The starting design was a helical minibinder of 92 residues, set against a 4'-phosphopantetheinyl transferase family protein from an unclassified Streptomyces.

Target sequence: MGVDLERVRPMDVSSLAPGVLSAGERRHLGEVPPEFRPAEFLRCWTRKEAVVKASGIGIEAELGAIDVTPGQDCAEVNHKVPGCEFGSWSVTDLPARADLISAIAVPARS

Starting design: MKKMEELLEKLRELFKKLVNSPEINLDEMFDFRATFYNLAVPLRGSGHRKEFVELYRELVEVLSNDKDKEEALEVLDKVSKFFKELIEELEN

In silico complex, binder last:
Amino acid sequence: MGVDLERVRPMDVSSLAPGVLSAGERRHLGEVPPEFRPAEFLRCWTRKEAVVKASGIGIEAELGAIDVTPGQDCAEVNHKVPGCEFGSWSVTDLPARADLISAIAVPARS
Amino acid sequence: MKKMEELLEKLRELFKKLVNSPEINLDEMFDFRATFYNLAVPLRGSGHRKEFVELYRELVEVLSNDKDKEEALEVLDKVSKFFKELIEELEN
């Protein structure tokens, strides 16, 4: 199980995206109105960090290689780490205050 | 190279803030991690990335333990030397 929590705030998403987002996620972000892009970026970030923590890969992760499908309420993420029993993760956004974004990752069923 | 040097300086400043902070700051930790991920982009697919990841692990260990200032300066020096050598290699 992995969890991540971040505070929504102004940020330069375009400068942060290359190290964090997949190509599909960057395209999705370009379709979001500019005022909502920080929150959508953090939705991707928290989902990815939750998977990284759950899989145990740690700081060796390449976040751009983990696609978390930001247009859906829940995502099934494929991410296999050597030595980890699980290669698929169920990722769900957690309820939080309007200024917080959080996600949890657990092994996917079956 | 100027972007790499700017990101390196940002990483160094954020680390110093985190070392000197008595409390965990969520925004500063986010900025620190995000800067690391973006510094790693040009290193993809090379042995340099593995070396940088290990240096970053040392930075994180300082923050997780006593935040000893002498250890912090030692690891920052290692990170600075790593990028100095990398930049010289790329210029030649």

The binder's second helix made most of the contacts. Its F30, A34 and Y37 lay against a largely nonpolar target surface that included W45. Nearby, binder D27 and D31 formed salt bridges with target R9, while R33 paired with target D4, E6 and E49. The third helix rested on the target loop running from I59 to E62. Every structure and outcome here was computed, and none was measured.

## Variant 1: D31->Q and R49->I

Binder D31 formed a salt bridge with target R9. R49, in the third helix, paired with target E62 and hydrogen-bonded to the backbone of E60 and A61. When both mutations were introduced, the predicted complex was about as tight as before, and the starting design remained the working design. Q31 only grazed target L16, and I49 had no lasting contact. New contacts, including binder F36 and Y37 against target I59, may have offset the losses.

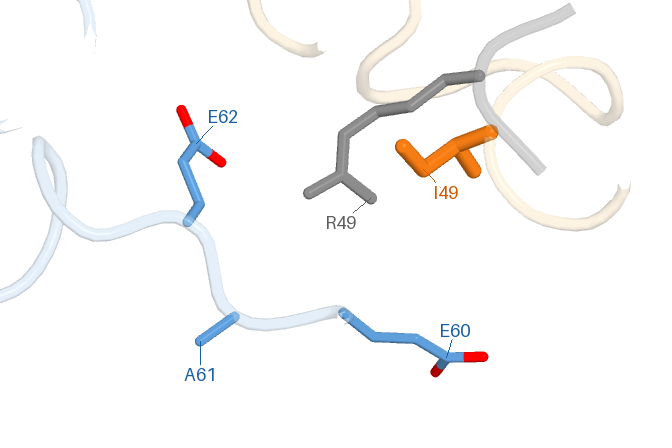
R49->I beside target E60, A61 and E62, with the old side chain in gray, the new one in orange and target residues in blue. The close-ups each come from a single predicted structure, whose polar contacts are dashed; only those that persist from model to model count as bonds in the text.

## Variant 2: L26->R and F30->M

In the second helix, L26 touched target E6, and F30 lay against target E6, M11, L16, F41, L42 and W45. Owing to these mutations, the modelled complex strengthened, and both entered the working design. R26 hydrogen-bonded to the backbone of target L5. M30 kept all the phenylalanine's partners except L16, which binder A34 now touched. The added hydrogen bond or methionine's flexibility could have helped, but this variant did not separate them.

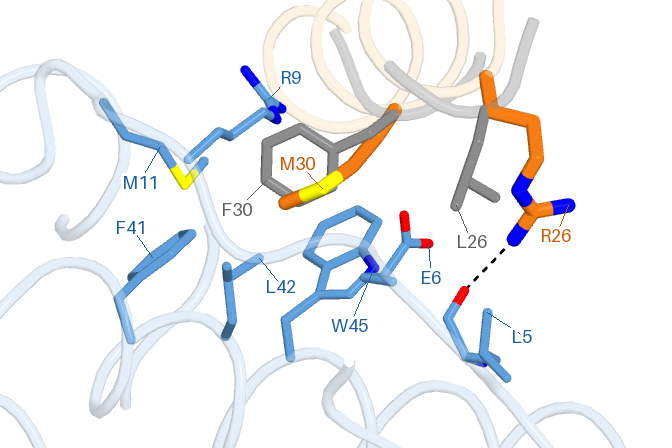
F30->M and L26->R among target L5, E6, M11, F41, L42 and W45.

## Variant 3: Y37->F and E88->A

Binder Y37 rested on target W45, I59 and L63 and hydrogen-bonded to E49. E88, in the fourth helix, had no regular target contact. With these mutations, the binder was predicted to bind far less avidly, and neither was kept. F37 traded the tyrosine's partners for target G19, and binder A34 lost target W45. As A88 also stayed clear of the target, the missing hydroxyl was the likelier cause.

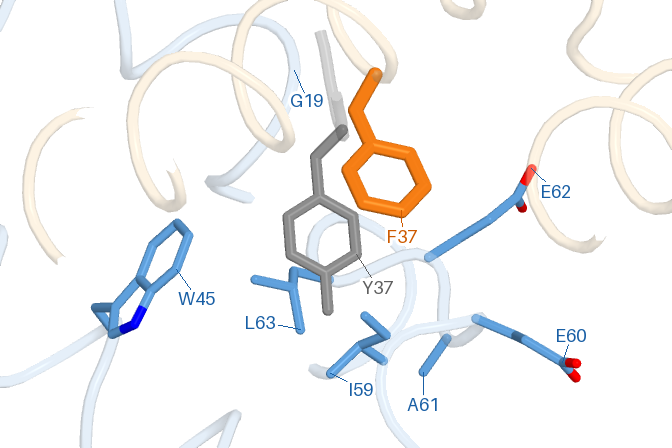
Y37->F near target G19, W45, I59 and L63.

## Variant 4: N38->A

N38, in the second helix, nestled against target L16 and G19 and hydrogen-bonded to their backbone. When alanine was introduced, the computed complex was weaker, so asparagine stayed. A38 only brushed target S15 and G19. A methyl group cannot make those hydrogen bonds and fills less space, which probably explained the loss.

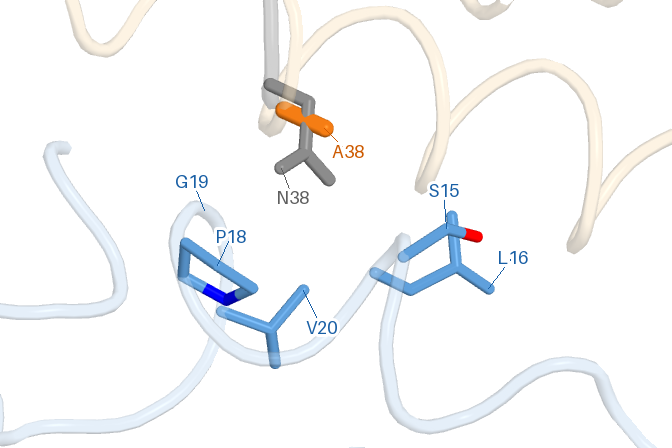
N38->A beside target S15, L16 and G19.

## Variant 5: E6->R and K10->M

In the first helix, the binder's E6 had no persistent contact, and K10 skimmed target S15 and L16. Owing to the two mutations, the complex was predicted to strengthen, and both joined the working design. M10 settled against target S15, which R6 touched lightly. An uncharged side chain at position 10 may have suited this edge of the interface better, although the charge reversal at position 6 could also have contributed.

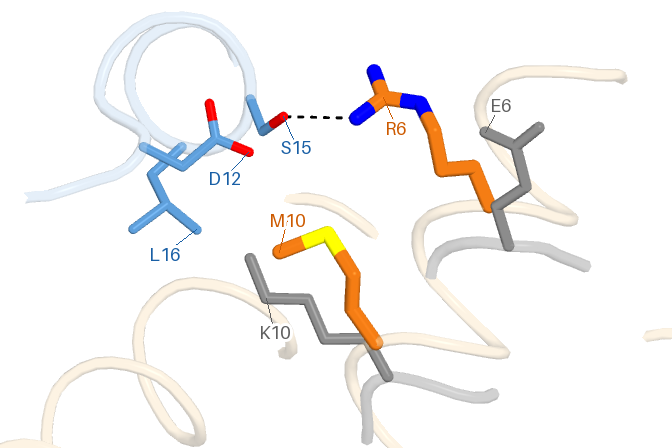
K10->M and E6->R near target D12, S15 and L16.

## Variant 6: Y37->F and V53->K

Binder Y37 lay on target W45, I59 and L63 and bonded to E49, while V53, in the third helix, leaned on target E60. With this pair, the binder was expected to bind much less avidly, and the working design was unchanged. F37 again shifted to target G19, and K53 only grazed target E60 and E62. Binder M30 lost target M11 and F41, suggesting a disturbance along the second helix that new salt bridges elsewhere did not repay.

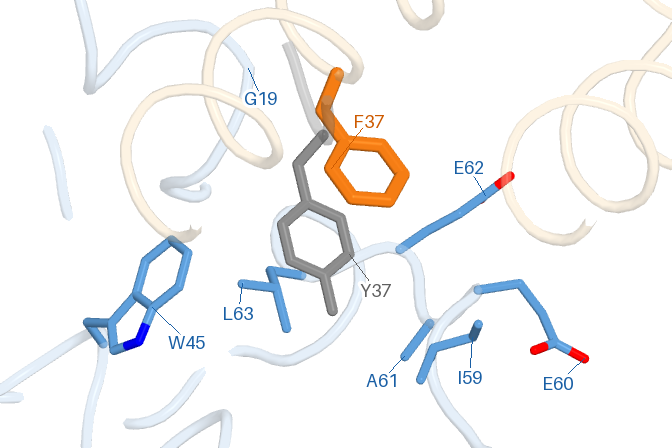
Y37->F among target G19, W45, I59 and L63.

## Variant 7: R44->Q and R49->V

R44, in a binder loop, formed a salt bridge with target E62, and R49 bonded to the backbone of target E60 and A61. When both were replaced, the modelled complex was far weaker, and the variant was dropped. Q44 still touched E62, V49 hardly reached A61, and binder R57 lost its salt bridge with target E60. Since R49 had been replaced in variant 1 without a net penalty, removing both positive charges beside this acidic loop may have been the problem.

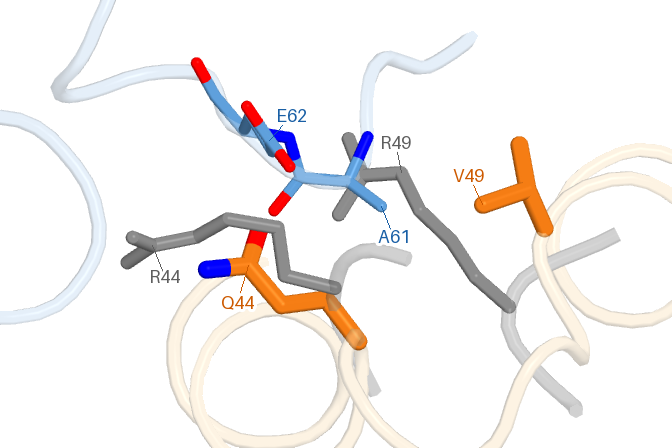
R49->V and R44->Q near target A61 and E62, with the old binder superimposed on the new pose.

## Variant 8: Y37->F and H48->F

The mutation at binder Y37, with its hydrogen bond to target E49, was now paired with one at H48, a third-helix residue without sustained target contact. Owing to the pair, the predicted complex weakened sharply, and neither was retained. F48 stayed off the target. F37 kept target W45, I59 and L63 but could not bond to E49, hinting that ring packing alone was insufficient.

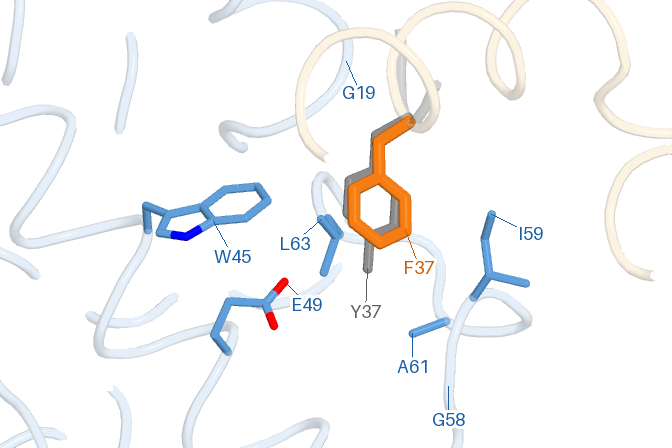
Y37->F beside target W45, E49, I59 and L63.

## Variant 9: Y37->F

Here the only change was to remove the hydroxyl of binder Y37, which had bonded to target E49 while the ring lay on W45, I59 and L63. With this mutation, predicted binding was far less avid, so tyrosine stayed. F37 held on to W45 and L63 but lost I59 and E49. The hydroxyl evidently mattered, perhaps by offering a polar partner or by positioning the ring, and its removal could have accounted for the earlier paired results.

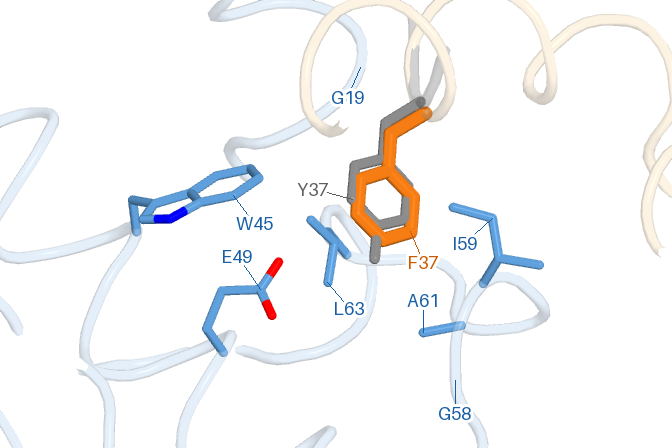
Y37->F on its own, near target W45, E49, I59 and L63.

## Variant 10: M30->Q and N38->Q

Binder M30 sat against target E6, M11, F41, L42 and W45, while N38 bonded to the backbone of target L16 and G19. When both became glutamine, the computed complex was much weaker, and the variant was set aside. No reliable pose emerged from which to read contacts. A polar amide may have suited the oily surface at position 30 poorly, or the extra carbon at 38 may have spoiled the hydrogen-bond geometry.

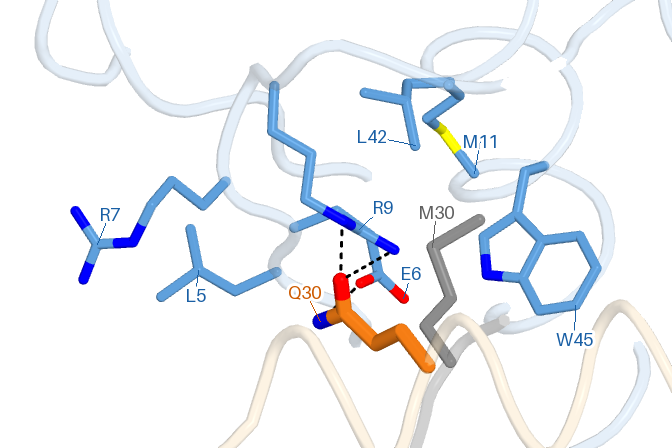
M30->Q near target E6, M11, L42 and W45.

## Variant 11: M29->L and N38->A

M29, in the second helix, had no consistent target contact, whereas N38 bonded to the backbone of target L16 and G19. Owing to these mutations, the modelled complex weakened greatly, and both were discarded. L29 remained off the target, and A38 made only glancing contacts. Binder M30 lost target F41, and Y37 lost its bond to target E49. The drop exceeded that in variant 4, so L29 may have unsettled the helix, although the background had also changed.

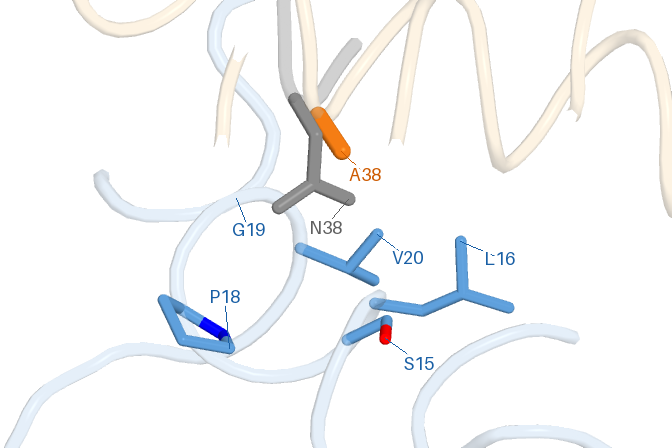
N38->A near target S15, L16 and G19.

## Variant 12: Y37->E and V41->L

Binder Y37 covered target W45, I59 and L63 and bonded to E49. V41, one turn further along, just reached target G19. With these mutations, the binder was predicted to bind far less avidly, and neither was adopted. The pose was too uncertain to assign contacts. Glutamate would have removed the ring and put a negative charge near target E49, while the larger leucine might have crowded G19.

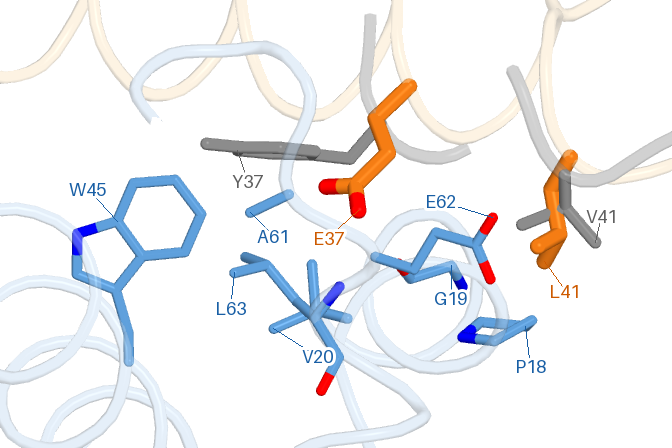
Y37->E and V41->L near target G19, W45 and L63, with the variant overlaid on the earlier pose.

## Variant 13: V53->K

Binder V53 rested against target E60. When lysine was introduced alone, the predicted complex was weaker, so valine stayed. K53 touched E60 without forming a salt bridge. Meanwhile, binder R57 lost its own bridge to that residue, and R49 lost its bond to the backbone of target A61. A long, positive side chain between two arginines may have disturbed both.

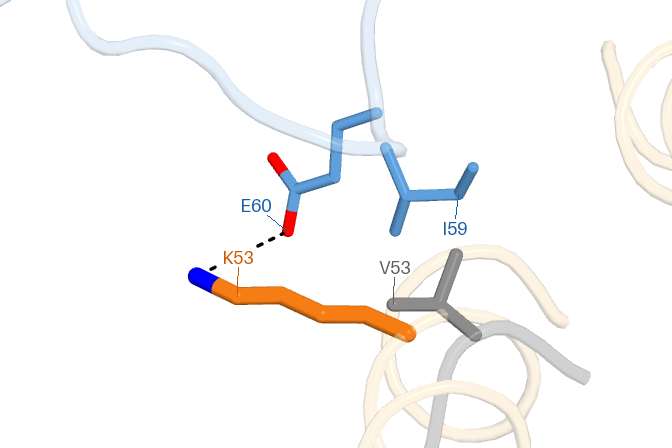
V53->K beside target I59 and E60.

## Variant 14: A34->L and F36->M

In the second helix, A34 fitted against target L16 and W45, and F36 touched target I59. Owing to this pair, the computed complex weakened markedly, and the working design stood. L34 reached target F41 as well, but binder M30 lost that contact, N38 lost its packing on target G19, and M36 left the interface. Leucine may have been too bulky for the space, though the missing ring at 36 could have mattered as much.

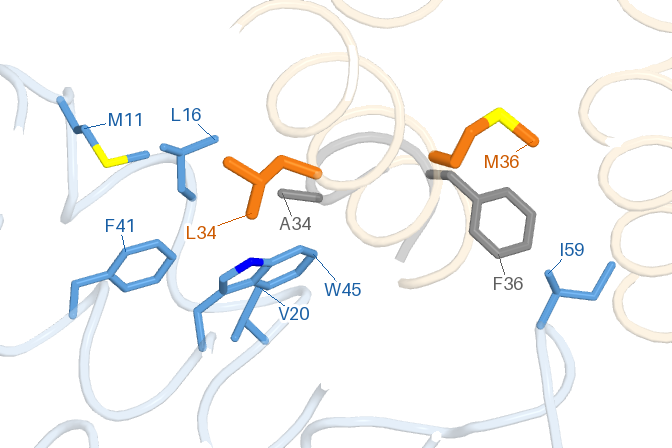
A34->L and F36->M near target L16, F41, W45 and I59.

## Variant 15: L59->I

The binder's L59, in the third helix, had no steady contact with the target. With isoleucine there, the binder was expected to bind far less avidly, and leucine was retained. No dependable pose was found, and interface contacts did not explain the result. Isoleucine branches closer to the backbone and favors helices less, so it may have disrupted the binder's own packing.

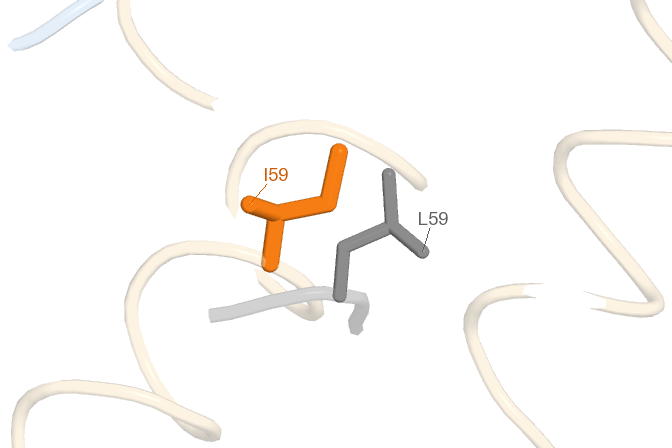
Binder L59->I overlaid on the earlier pose, with no target residue close enough to be drawn.

## Variant 16: D31->G and R49->Y

Binder D31 paired with target R9, and R49 bonded to the backbone of target E60 and A61. When these mutations were introduced, the modelled complex was far weaker, and they were not carried forward. The binder took a different pose, with G31 brushing target L16 and Y49 brushing target I57. Variant 1 had tolerated changes at both sites, so glycine's tendency to loosen a helix or tyrosine's bulk was a likelier cause than the lost charges alone.

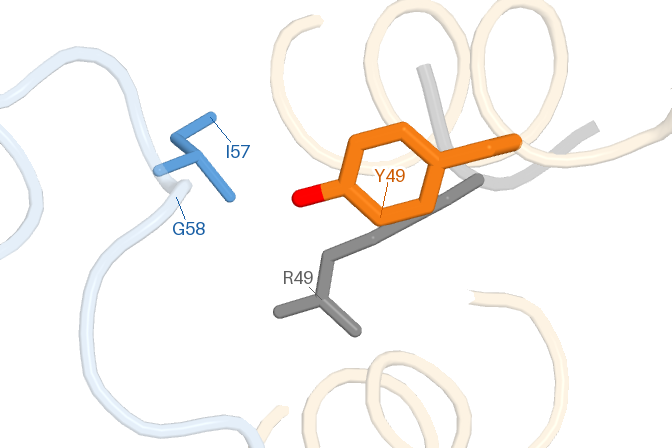
R49->Y near target I57 and G58, with the old binder superimposed on the new pose.

## Variant 17: M30->F

This mutation restored the starting residue at binder position 30, where methionine touched target E6, M11, F41, L42 and W45. Owing to the reversal, the predicted complex weakened substantially, so methionine stayed. F30 lost target M11, while binder M10 lost target S15 and Y37 lost target I59. This isolated the value of M30 in the working design, where a flexible chain probably fitted better than a rigid ring.

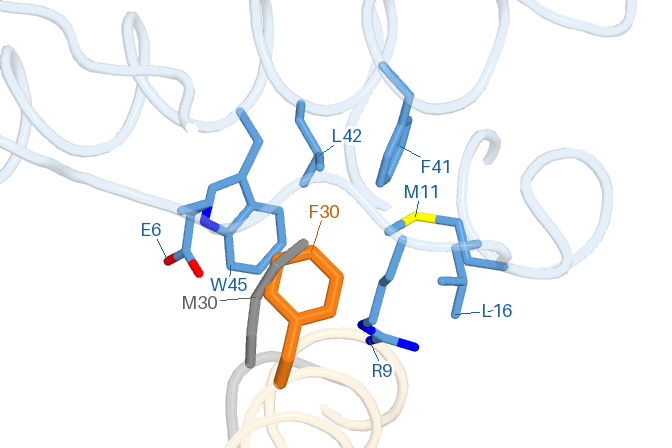
M30->F among target E6, M11, F41, L42 and W45.

## Variant 18: R33->K

R33, in the second helix, lay along target W45 and I59 and formed a salt bridge with E49. With lysine there, the binder was predicted to bind more avidly, and K33 entered the working design. It kept all those contacts, while binder Y37 lost its hydrogen bond to target E49. The contacts did not explain the gain, though lysine's smaller charged tip may have fitted more easily.

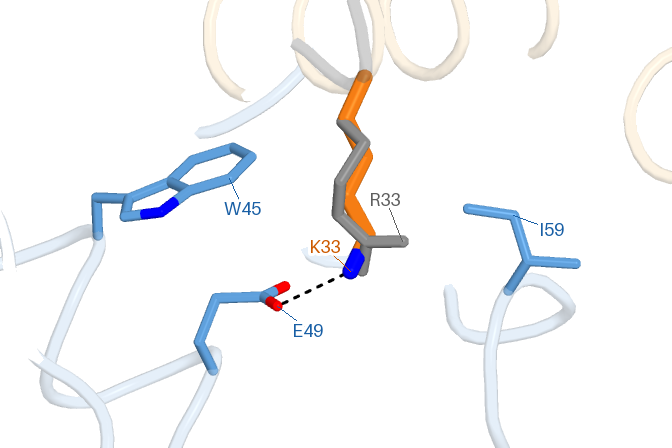
R33->K beside target W45, E49 and I59.

## Variant 19: Y37->F and V53->K

This pair was revisited with K33 in place. Binder Y37 now lay on target W45, I59 and L63 without bonding to E49, and V53 touched target E60. When both mutations were introduced, the computed complex was far weaker, and neither was kept. F37 lost W45 and I59 and gained target G19, K53 touched I59 and E60, and binder M30 lost target M11 and F41. Although K53 may have shared the blame, the shift suggested that tyrosine offered more than that one hydrogen bond.

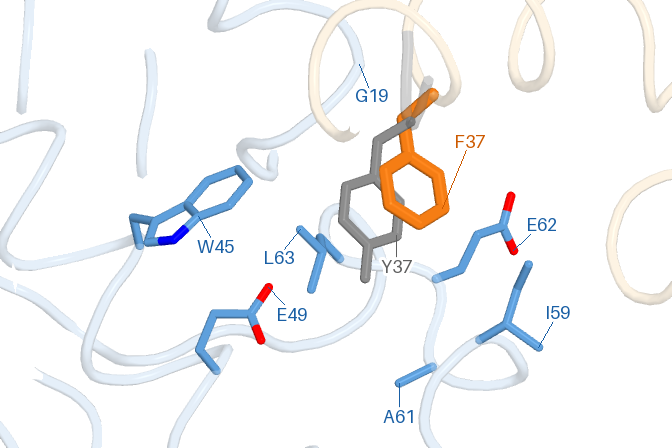
Y37->F near target G19, W45, I59 and L63.

## The final design

The best design was variant 18, carrying E6->R, K10->M, L26->R, F30->M and R33->K. It was predicted to bind far better than the starting design, with a confidently modelled interface.

Final sequence: MKKMERLLEMLRELFKKLVNSPEINRDEMMDFKATFYNLAVPLRGSGHRKEFVELYRELVEVLSNDKDKEEALEVLDKVSKFFKELIEELEN

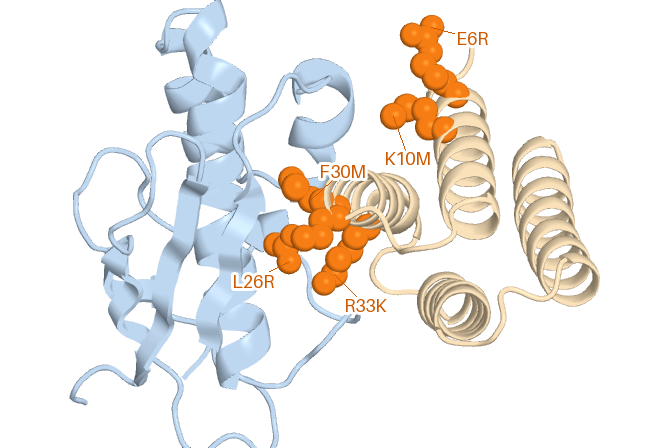
The whole final complex, with the target in pale blue, the binder in pale orange and side chains that differ from the start as orange spheres.

The predictions favored a second helix closely fitted around target W45. Single mutations supported flexible methionine at binder position 30, lysine at 33 to pair with target E49, tyrosine at 37 against target W45, I59 and L63, and asparagine at 38 to bond with the target backbone. Small A34 and aromatic F36 completed this surface, though they were tested only together.

Around that core, the favored design placed M10 on target S15, R26 at the backbone of target L5, and D27 and D31 against target R9. Binder R44, R49 and R57 faced the acidic target loop around E60 and E62, with compact V53 among them.

The predictions argued against phenylalanine at binder positions 30 or 37, alanine at 38, lysine at 53 and removing R44 and R49 together. They also favored keeping the binder's L59, even though it made no steady contact with the target.